Target, a type III secretion system chaperone from the Vibrio harveyi group: MSHEKIKSLVIQLPNLMDVEYIDQARSNDIWSIVNNSDNEITIQYLQQKNEILVSINNDVQFDALSLDNCQLLLQFNFIYKDTGGAHFSISPEDNSVHLQLGFTADLSLVELVKIIDSLTDLKYNWSRLLVENNEPLNKEETKLPGSIILC

Starting design, a minibinder of 67 residues: SERERRMRRYIFMGALMAALAFGREESLDRLVERYGDDPEVLEDVLRYAREYPEYAPKLRRMARQFR

A model of the two together, with the target as the first chain:
């Protein structure tokens, strides 16, 4: 019953937002949405909890992250419940980094579009923070050649 | 250290943007409580208010609560 509601919402997404294509993954409870800006969004229905998990691909592979960026993402995960509810995960399928948010399956199409837009905005902002966090510190800290090479 | 201060600022900015994107007002209050004595964080909030007009009223109100 709620699976069919979520499927109906996903099919209607093109009415309110930019969608290039929608595909249903091997599981009937997972949909992939790609827009014309190449953002990849995944929606998974979690029947036991009557929740959805909305994910956006952050366009970065885990093994391309510096140690500082890994620490930053993990520390953000620690506090996300207090400040936003979104969190980072690594796909076990391909090691890509995703930004995810859980939400009730009892939502409207407008609420689903808002969640997707909010995750997309957050992805863009976090991509910028990750680049800035890779920038060299002042001179006294950047004179650690071994650390610089490894990161 | 400089590294630790930078990490602290970016954790704050990430949490702030998440709270704003999802409309979590109580999260903004907790962020002010935790970071409201940090002038570098205040500077970041004011920078974001210039960059994100849709959030600027909330960000300016938040900045006024900094010590």
């Amino acid at each position: 019953m709620s699976h069919e509601k979520i499927k109906s919402l996903v099919i209607q997404l093109p009415n309110l937002m930019d969608v290039e294509y929608i595909d249903q993954a091997r599981s009937n409870d997972i949909w992939s949405i790609v827009n014309n800006s190449d953002n990849e969004i995944t929606i998974q229905y979690l029947q036991q909890k009557n929740e959805i998990l909305v994910s956006i691909n952050n366009d970065v592979q885990f093994d391309a992250l510096s140690l500082d960026n890994c620490q930053l993402l993990l520390q953000f995960n620690f506090i996300y419940k207090d400040t936003g509810g979104a969190h980072f995960s690594i796909s076990p399928e391909d090691n890509s980094v995703h930004l995810q948010l859980g939400f009730t399956a009892d939502l409207s199409l407008v609420e689903l579009v808002k969640i997707i837009d909010s995750l997309t905005d957050l992805k863009y902002n976090w991509s910028r923070l990750l680049v800035e966090n890779n920038e060299p510190l002042n001179k006294e800290e950047t004179k650690l050649p071994g650390s610089i090479i490894l990161c | 250290s400089e590294r630790e201060r930078r990490m602290r600022r970016y954790i704050f900015m990430g949490a702030l943007m998440a709270a704003l994107a999802f409309g979590r007002e109580e999260s903004l209050d907790r962020l002010v409580e935790r970071y409201g004595d940090d002038p570098e964080v205040l500077e970041d909030v004011l920078r974001y208010a210039r960059e994100y007009p849709e959030y600027a009223p909330k960000l300016r109100r938040m900045a006024r609560q900094f010590r």

The site was a mostly helical surface of the target, where nonpolar Leu72, Phe76, Ile79, Leu122 and Leu129 lay alongside charged Asp68, Asp82, Arg128 and Glu132. The binder laid its first helix across this surface, while the following loop and second helix met target residues Asp82 to Gly84. All structures and binding outcomes described here were computed by a predictive model, not measured.

Tyr10Glu, in the binder's first helix, was predicted to weaken binding greatly. The tyrosine had rested against target Leu72, Leu129, Glu132 and Asn133, whereas the variant could not be placed reliably on the target. Glutamate probably left the leucines uncovered and brought a negative charge near Glu132.

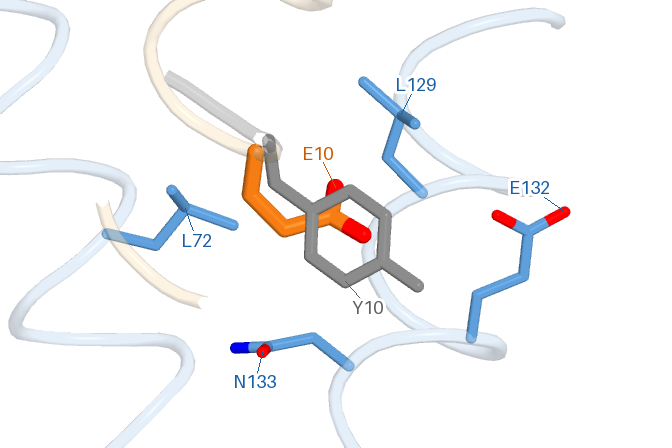
Tyr10Glu laid onto the earlier pose, with the old side chain gray, the new one orange, and target Leu72, Leu129, Glu132 and Asn133 blue. Here and below, any dashes link polar atoms that lie close in one sampled model; some don't hold up in repeat predictions, and the text doesn't count them.

Arg3Tyr, near the start of the same helix, was also predicted to weaken binding sharply. Arginine had formed a salt bridge with target Asp68 and a hydrogen bond to Gln71. Tyrosine hydrogen-bonded to both, but a neutral side chain apparently could not replace the charge pairing. The starting design remained the running best.

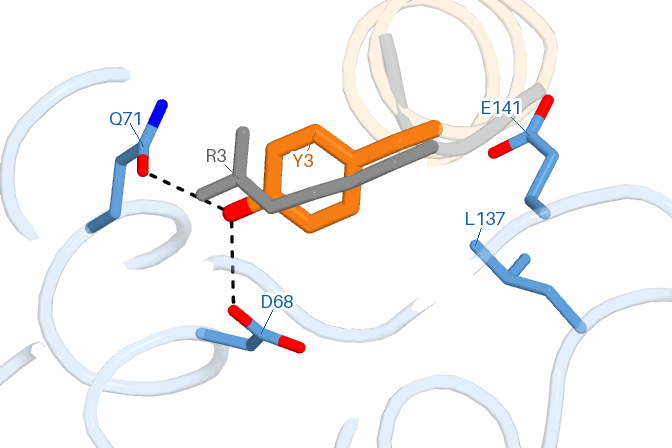
Arg3Tyr beside target Asp68, Gln71, Leu137 and Glu141.

Ile11Leu was predicted to strengthen binding and became the running best. Isoleucine, midway along the first helix, had touched target Leu72, Gln75 and Ile79. Leucine kept these neighbours and reached Phe76, while binder Tyr10 gained a hydrogen bond to target Glu132. Moving the side chain's branch away from the backbone may have improved the fit, and leucine generally suits helices better.

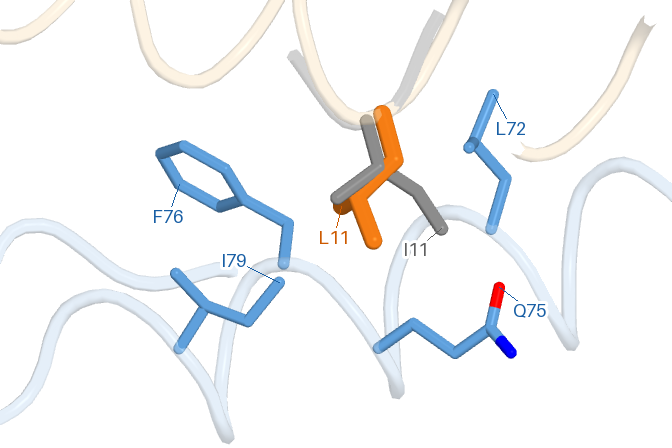
Ile11Leu with target Leu72, Gln75, Phe76 and Ile79.

Adding Ala18His strengthened predicted binding further. Alanine, later in the first helix, had contacted target Phe76, Tyr80 and Leu122. In a shifted pose, histidine nestled among Phe76, Thr83, Leu99, Leu122 and Trp126 and hydrogen-bonded to the tryptophan, suggesting that its ring filled spare room while finding a polar partner. The running best now carried Ile11Leu + Ala18His.

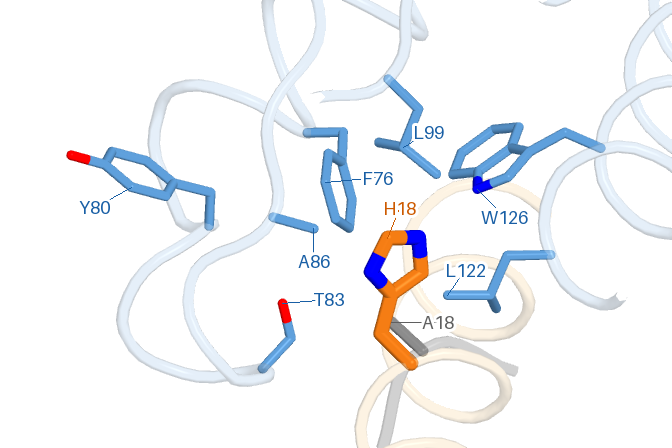
Ala18His among target Phe76, Tyr80, Thr83, Leu99, Leu122 and Trp126.

His18Asn was predicted to weaken binding relative to that design. Asparagine hydrogen-bonded to target Thr83 and the backbone of Ala86, but lost histidine's contacts with Leu99, Leu122 and Trp126. The new polar bonds seemingly did not repay what the ring had supplied.

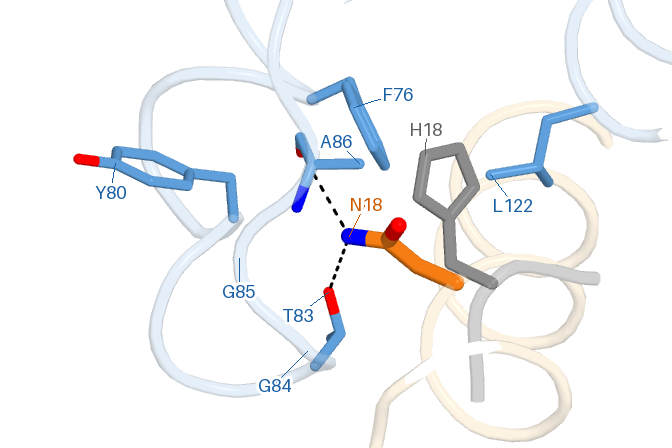
His18Asn with target Phe76, Thr83, Ala86 and Leu122.

With Met7Ile, predicted binding was far weaker. Methionine had stretched from the first helix to target Asp68, Gln71 and Leu72, and the variant had no dependable bound arrangement. Both residues are hydrophobic, so shape was the likely problem: isoleucine is shorter and branches next to the backbone.

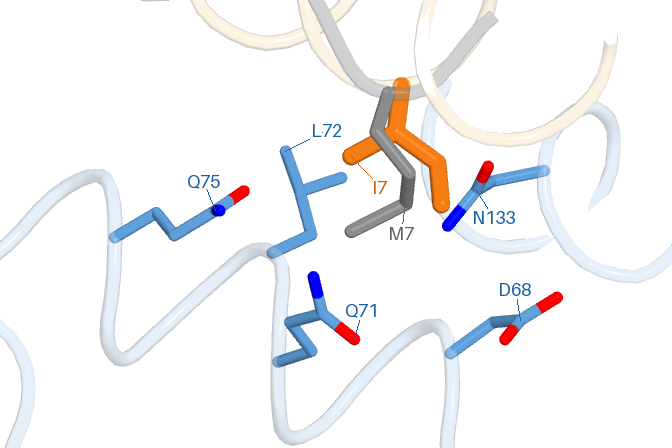
Met7Ile overlaid on the earlier pose, near target Asp68, Gln71 and Leu72.

Arg3Tyr, now made on the Ile11Leu + Ala18His background, was again predicted to weaken binding greatly. Tyrosine kept the hydrogen bond to target Gln71, but the salt bridge to Asp68 disappeared and the pose moved, drawing binder His18 away from target Thr83 and Leu99. The same outcome in both backgrounds pointed to a need for positive charge here.

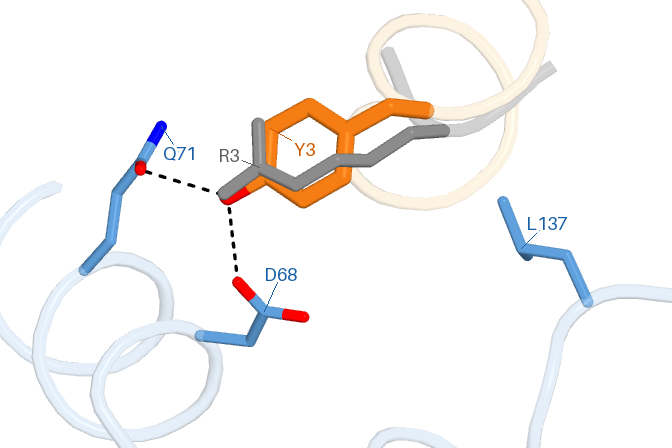
Arg3Tyr with target Asp68, Gln71 and Leu137.

His18Phe weakened modelled binding. Phenylalanine preserved the packing against target Phe76, Thr83, Leu99 and Leu122 and added Ala86, but neither touched Trp126 nor hydrogen-bonded to it. Taken with the asparagine variant, this suggested that histidine's advantage lay in combining a ring with a polar nitrogen.

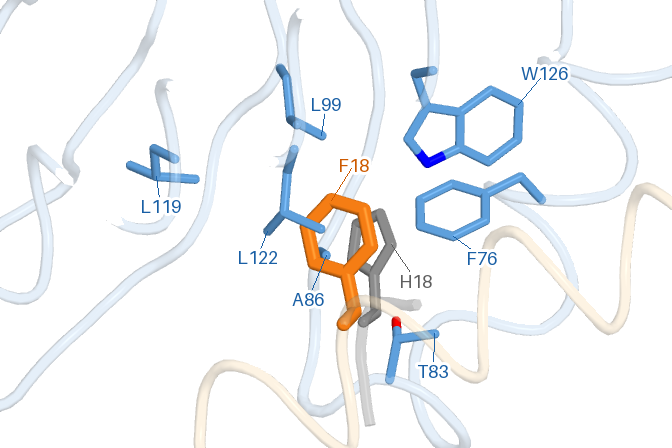
His18Phe among target Phe76, Thr83, Ala86, Leu99, Leu122 and Trp126.

Tyr10Glu + Ser27Leu was predicted to weaken binding severely. Of the tyrosine's target neighbours, glutamate retained only Leu72. In the second helix, leucine exchanged serine's hydrogen bond to the target Asp82 backbone for packing against Asp82 and Thr83. Tyr10Glu had been damaging alone and could explain the loss, leaving the leucine's effect unknown.

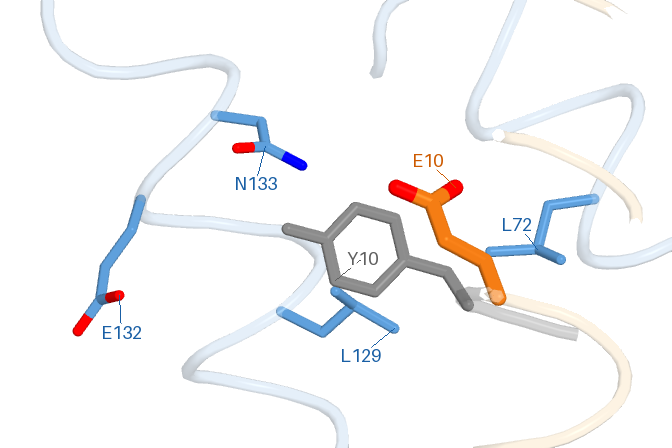
Tyr10Glu from the paired variant, with target Leu72, Leu129, Glu132 and Asn133.

For Met17Lys + Ser27Leu, the prediction was likewise much weaker binding. Methionine in the first helix had covered target Asn125, Trp126 and Leu129, whereas lysine touched only Asn125. The pose shifted, and binder Leu27 lay against target Tyr80 and Thr83 without serine's hydrogen bond. A charge probably suited methionine's nonpolar patch poorly, although neither mutation was tested alone.

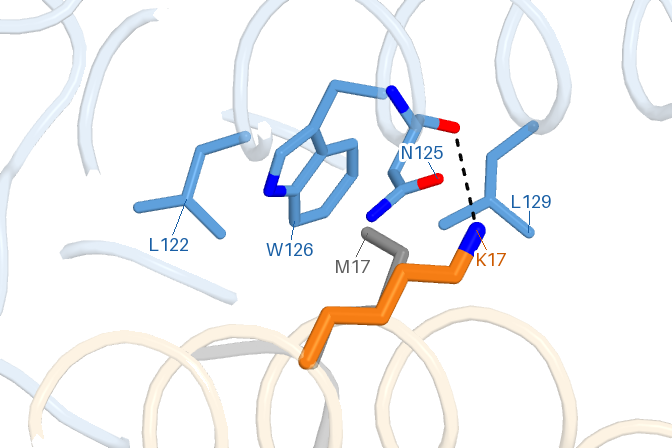
Met17Lys facing target Leu122, Asn125, Trp126 and Leu129.

Gly14Arg was predicted to weaken binding by a wide margin. Glycine, in the first helix, had only grazed target Phe76, Trp126 and Leu129, and with arginine no trustworthy placement emerged. A residue with little contact can still matter: glycine may have let the helix approach more closely than a long, charged side chain allowed.

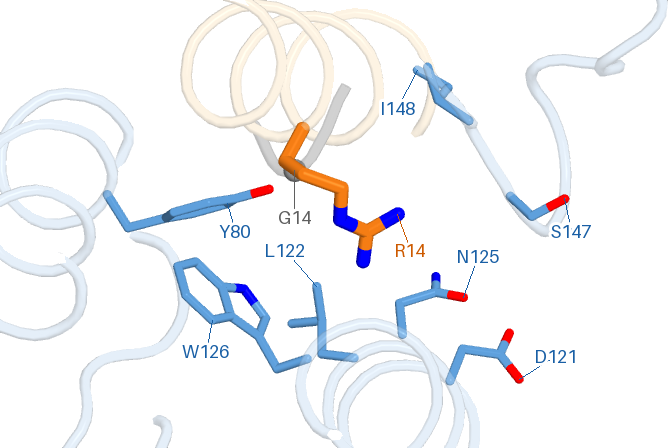
Gly14Arg superimposed on the earlier pose, with target Tyr80, Asp121, Leu122, Asn125 and Trp126.

Met7His led to weaker predicted binding. Histidine stayed against target Gln71 and Leu72 and added a hydrogen bond to Gln75, but lost methionine's contact with Asp68. As with isoleucine, a less flexible side chain seemed to follow this surface less well.

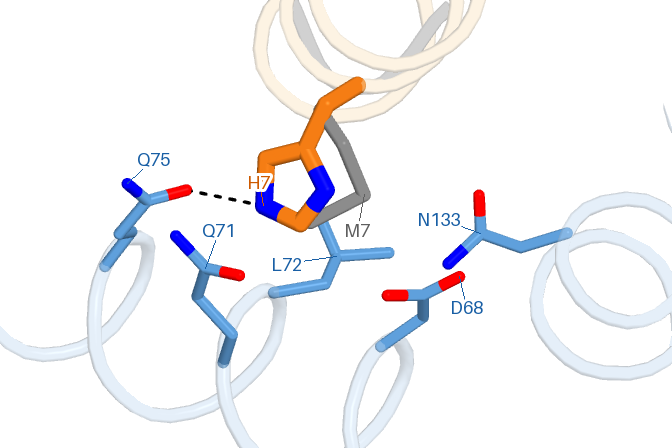
Met7His beside target Asp68, Gln71, Leu72 and Gln75.

Arg3Glu + Met7Glu was predicted to weaken binding heavily. The arginine's salt bridge and the methionine's packing were gone, and both glutamates sat near negatively charged target Asp68. Repulsion plausibly added to the loss despite a hydrogen bond from binder Glu7 to target Gln71, but each mutation's share could not be separated.

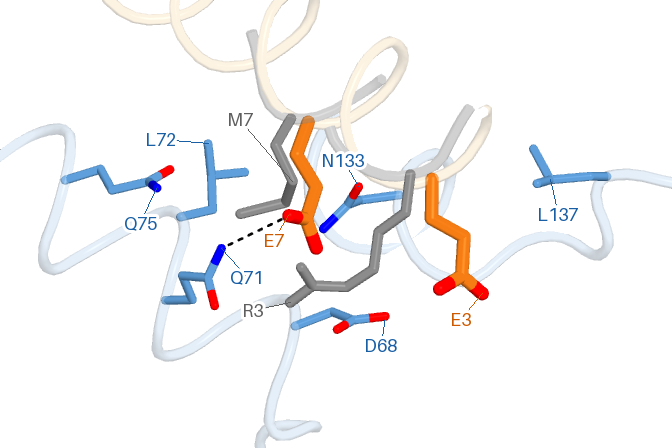
Arg3Glu + Met7Glu near target Asp68, Gln71, Leu72 and Leu137.

Ser27Tyr + Tyr52Asn was predicted to strengthen binding, and both mutations joined the running best. Tyrosine replaced serine's hydrogen bond to the target backbone with packing against Asp82 and Thr83, and binder Arg24 gained a hydrogen bond to the Asp82 backbone and contact with Thr83. Binder position 52, in a loop, went from brushing target Arg128 to brushing Asn125. The contacts made position 27 the likelier contributor, but no variant isolated it.

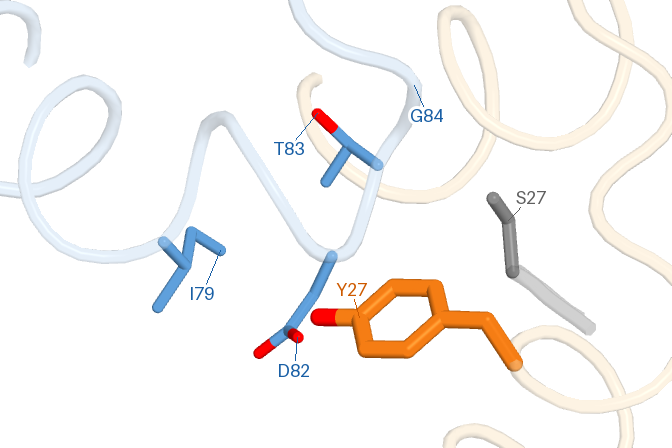
Ser27Tyr alongside target Ile79, Asp82, Thr83 and Gly84.

His18Asn, repeated on this new running best, once more weakened predicted binding. Asparagine again bonded to target Thr83 and the Ala86 backbone while giving up Leu99, Leu122 and Trp126, supporting the idea that histidine's reach mattered.

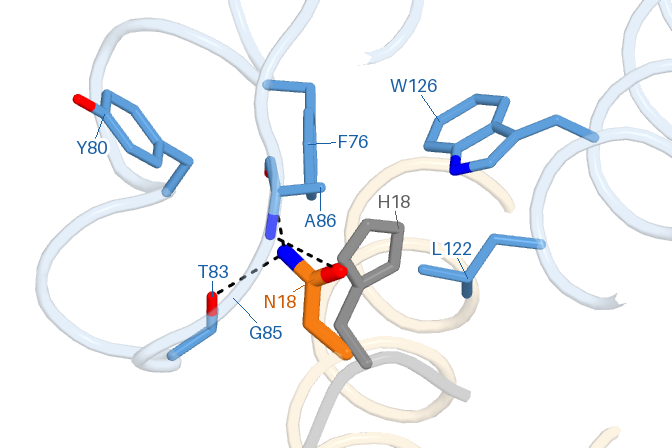
His18Asn with target Phe76, Thr83, Ala86, Leu122 and Trp126.

Glu2Gln + Tyr10Phe left predicted binding essentially unchanged and was not carried forward. Glutamine, at the start of the first helix, kept contact with target Leu137 and removed a like charge near Glu141. Phenylalanine retained tyrosine's packing but lost its hydrogen bond to target Glu132. The ring therefore seemed more important than the hydroxyl, although opposing effects of the two mutations could have cancelled.

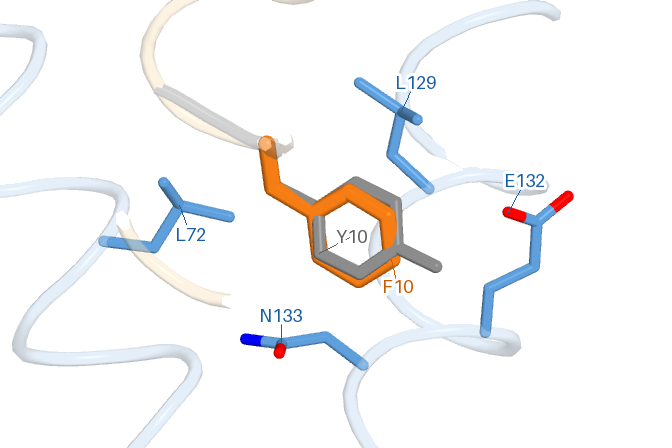
Tyr10Phe against target Leu72, Leu129, Glu132 and Asn133.

The best design overall carried Ile11Leu + Ala18His + Ser27Tyr + Tyr52Asn and was predicted to bind far more strongly than the start, with a confidently modelled interface. Its sequence was: SERERRMRRYLFMGALMHALAFGREEYLDRLVERYGDDPEVLEDVLRYARENPEYAPKLRRMARQFR

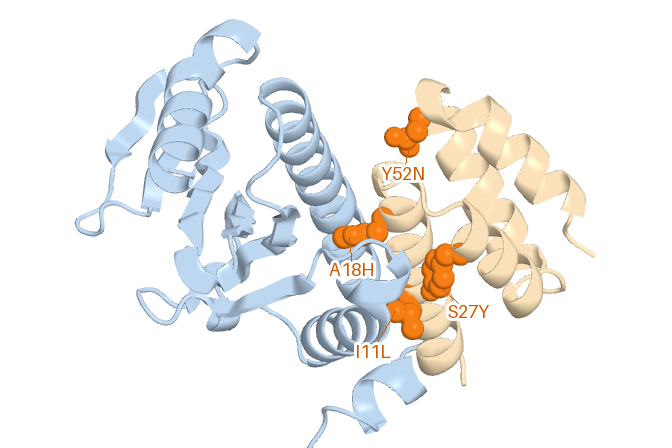
The whole final complex, with the target pale blue, the binder pale orange and the side chains that differ from the start as orange spheres.

Against this target, the predictions favored an interface carried by the binder's first helix. They favored arginine at position 3 to pair with target Asp68, flexible methionine at 7, an aromatic ring at 10 over target Leu72 and Leu129, and leucine at 11 reaching target Phe76. Further along, they favored glycine over arginine at 14, probably a nonpolar side chain at 17, and histidine at 18 to combine packing with a hydrogen bond to target Trp126. Tyrosine at 27, against target Asp82 and Thr83, was favored together with asparagine at 52.

The predictions disfavored acidic side chains near target Asp68 or Glu132, charges on the nonpolar face of the helix, and bulk where that helix passed closest to the target. They also disfavored exchanging well-fitted packing for extra hydrogen bonds at binder positions 7 and 18.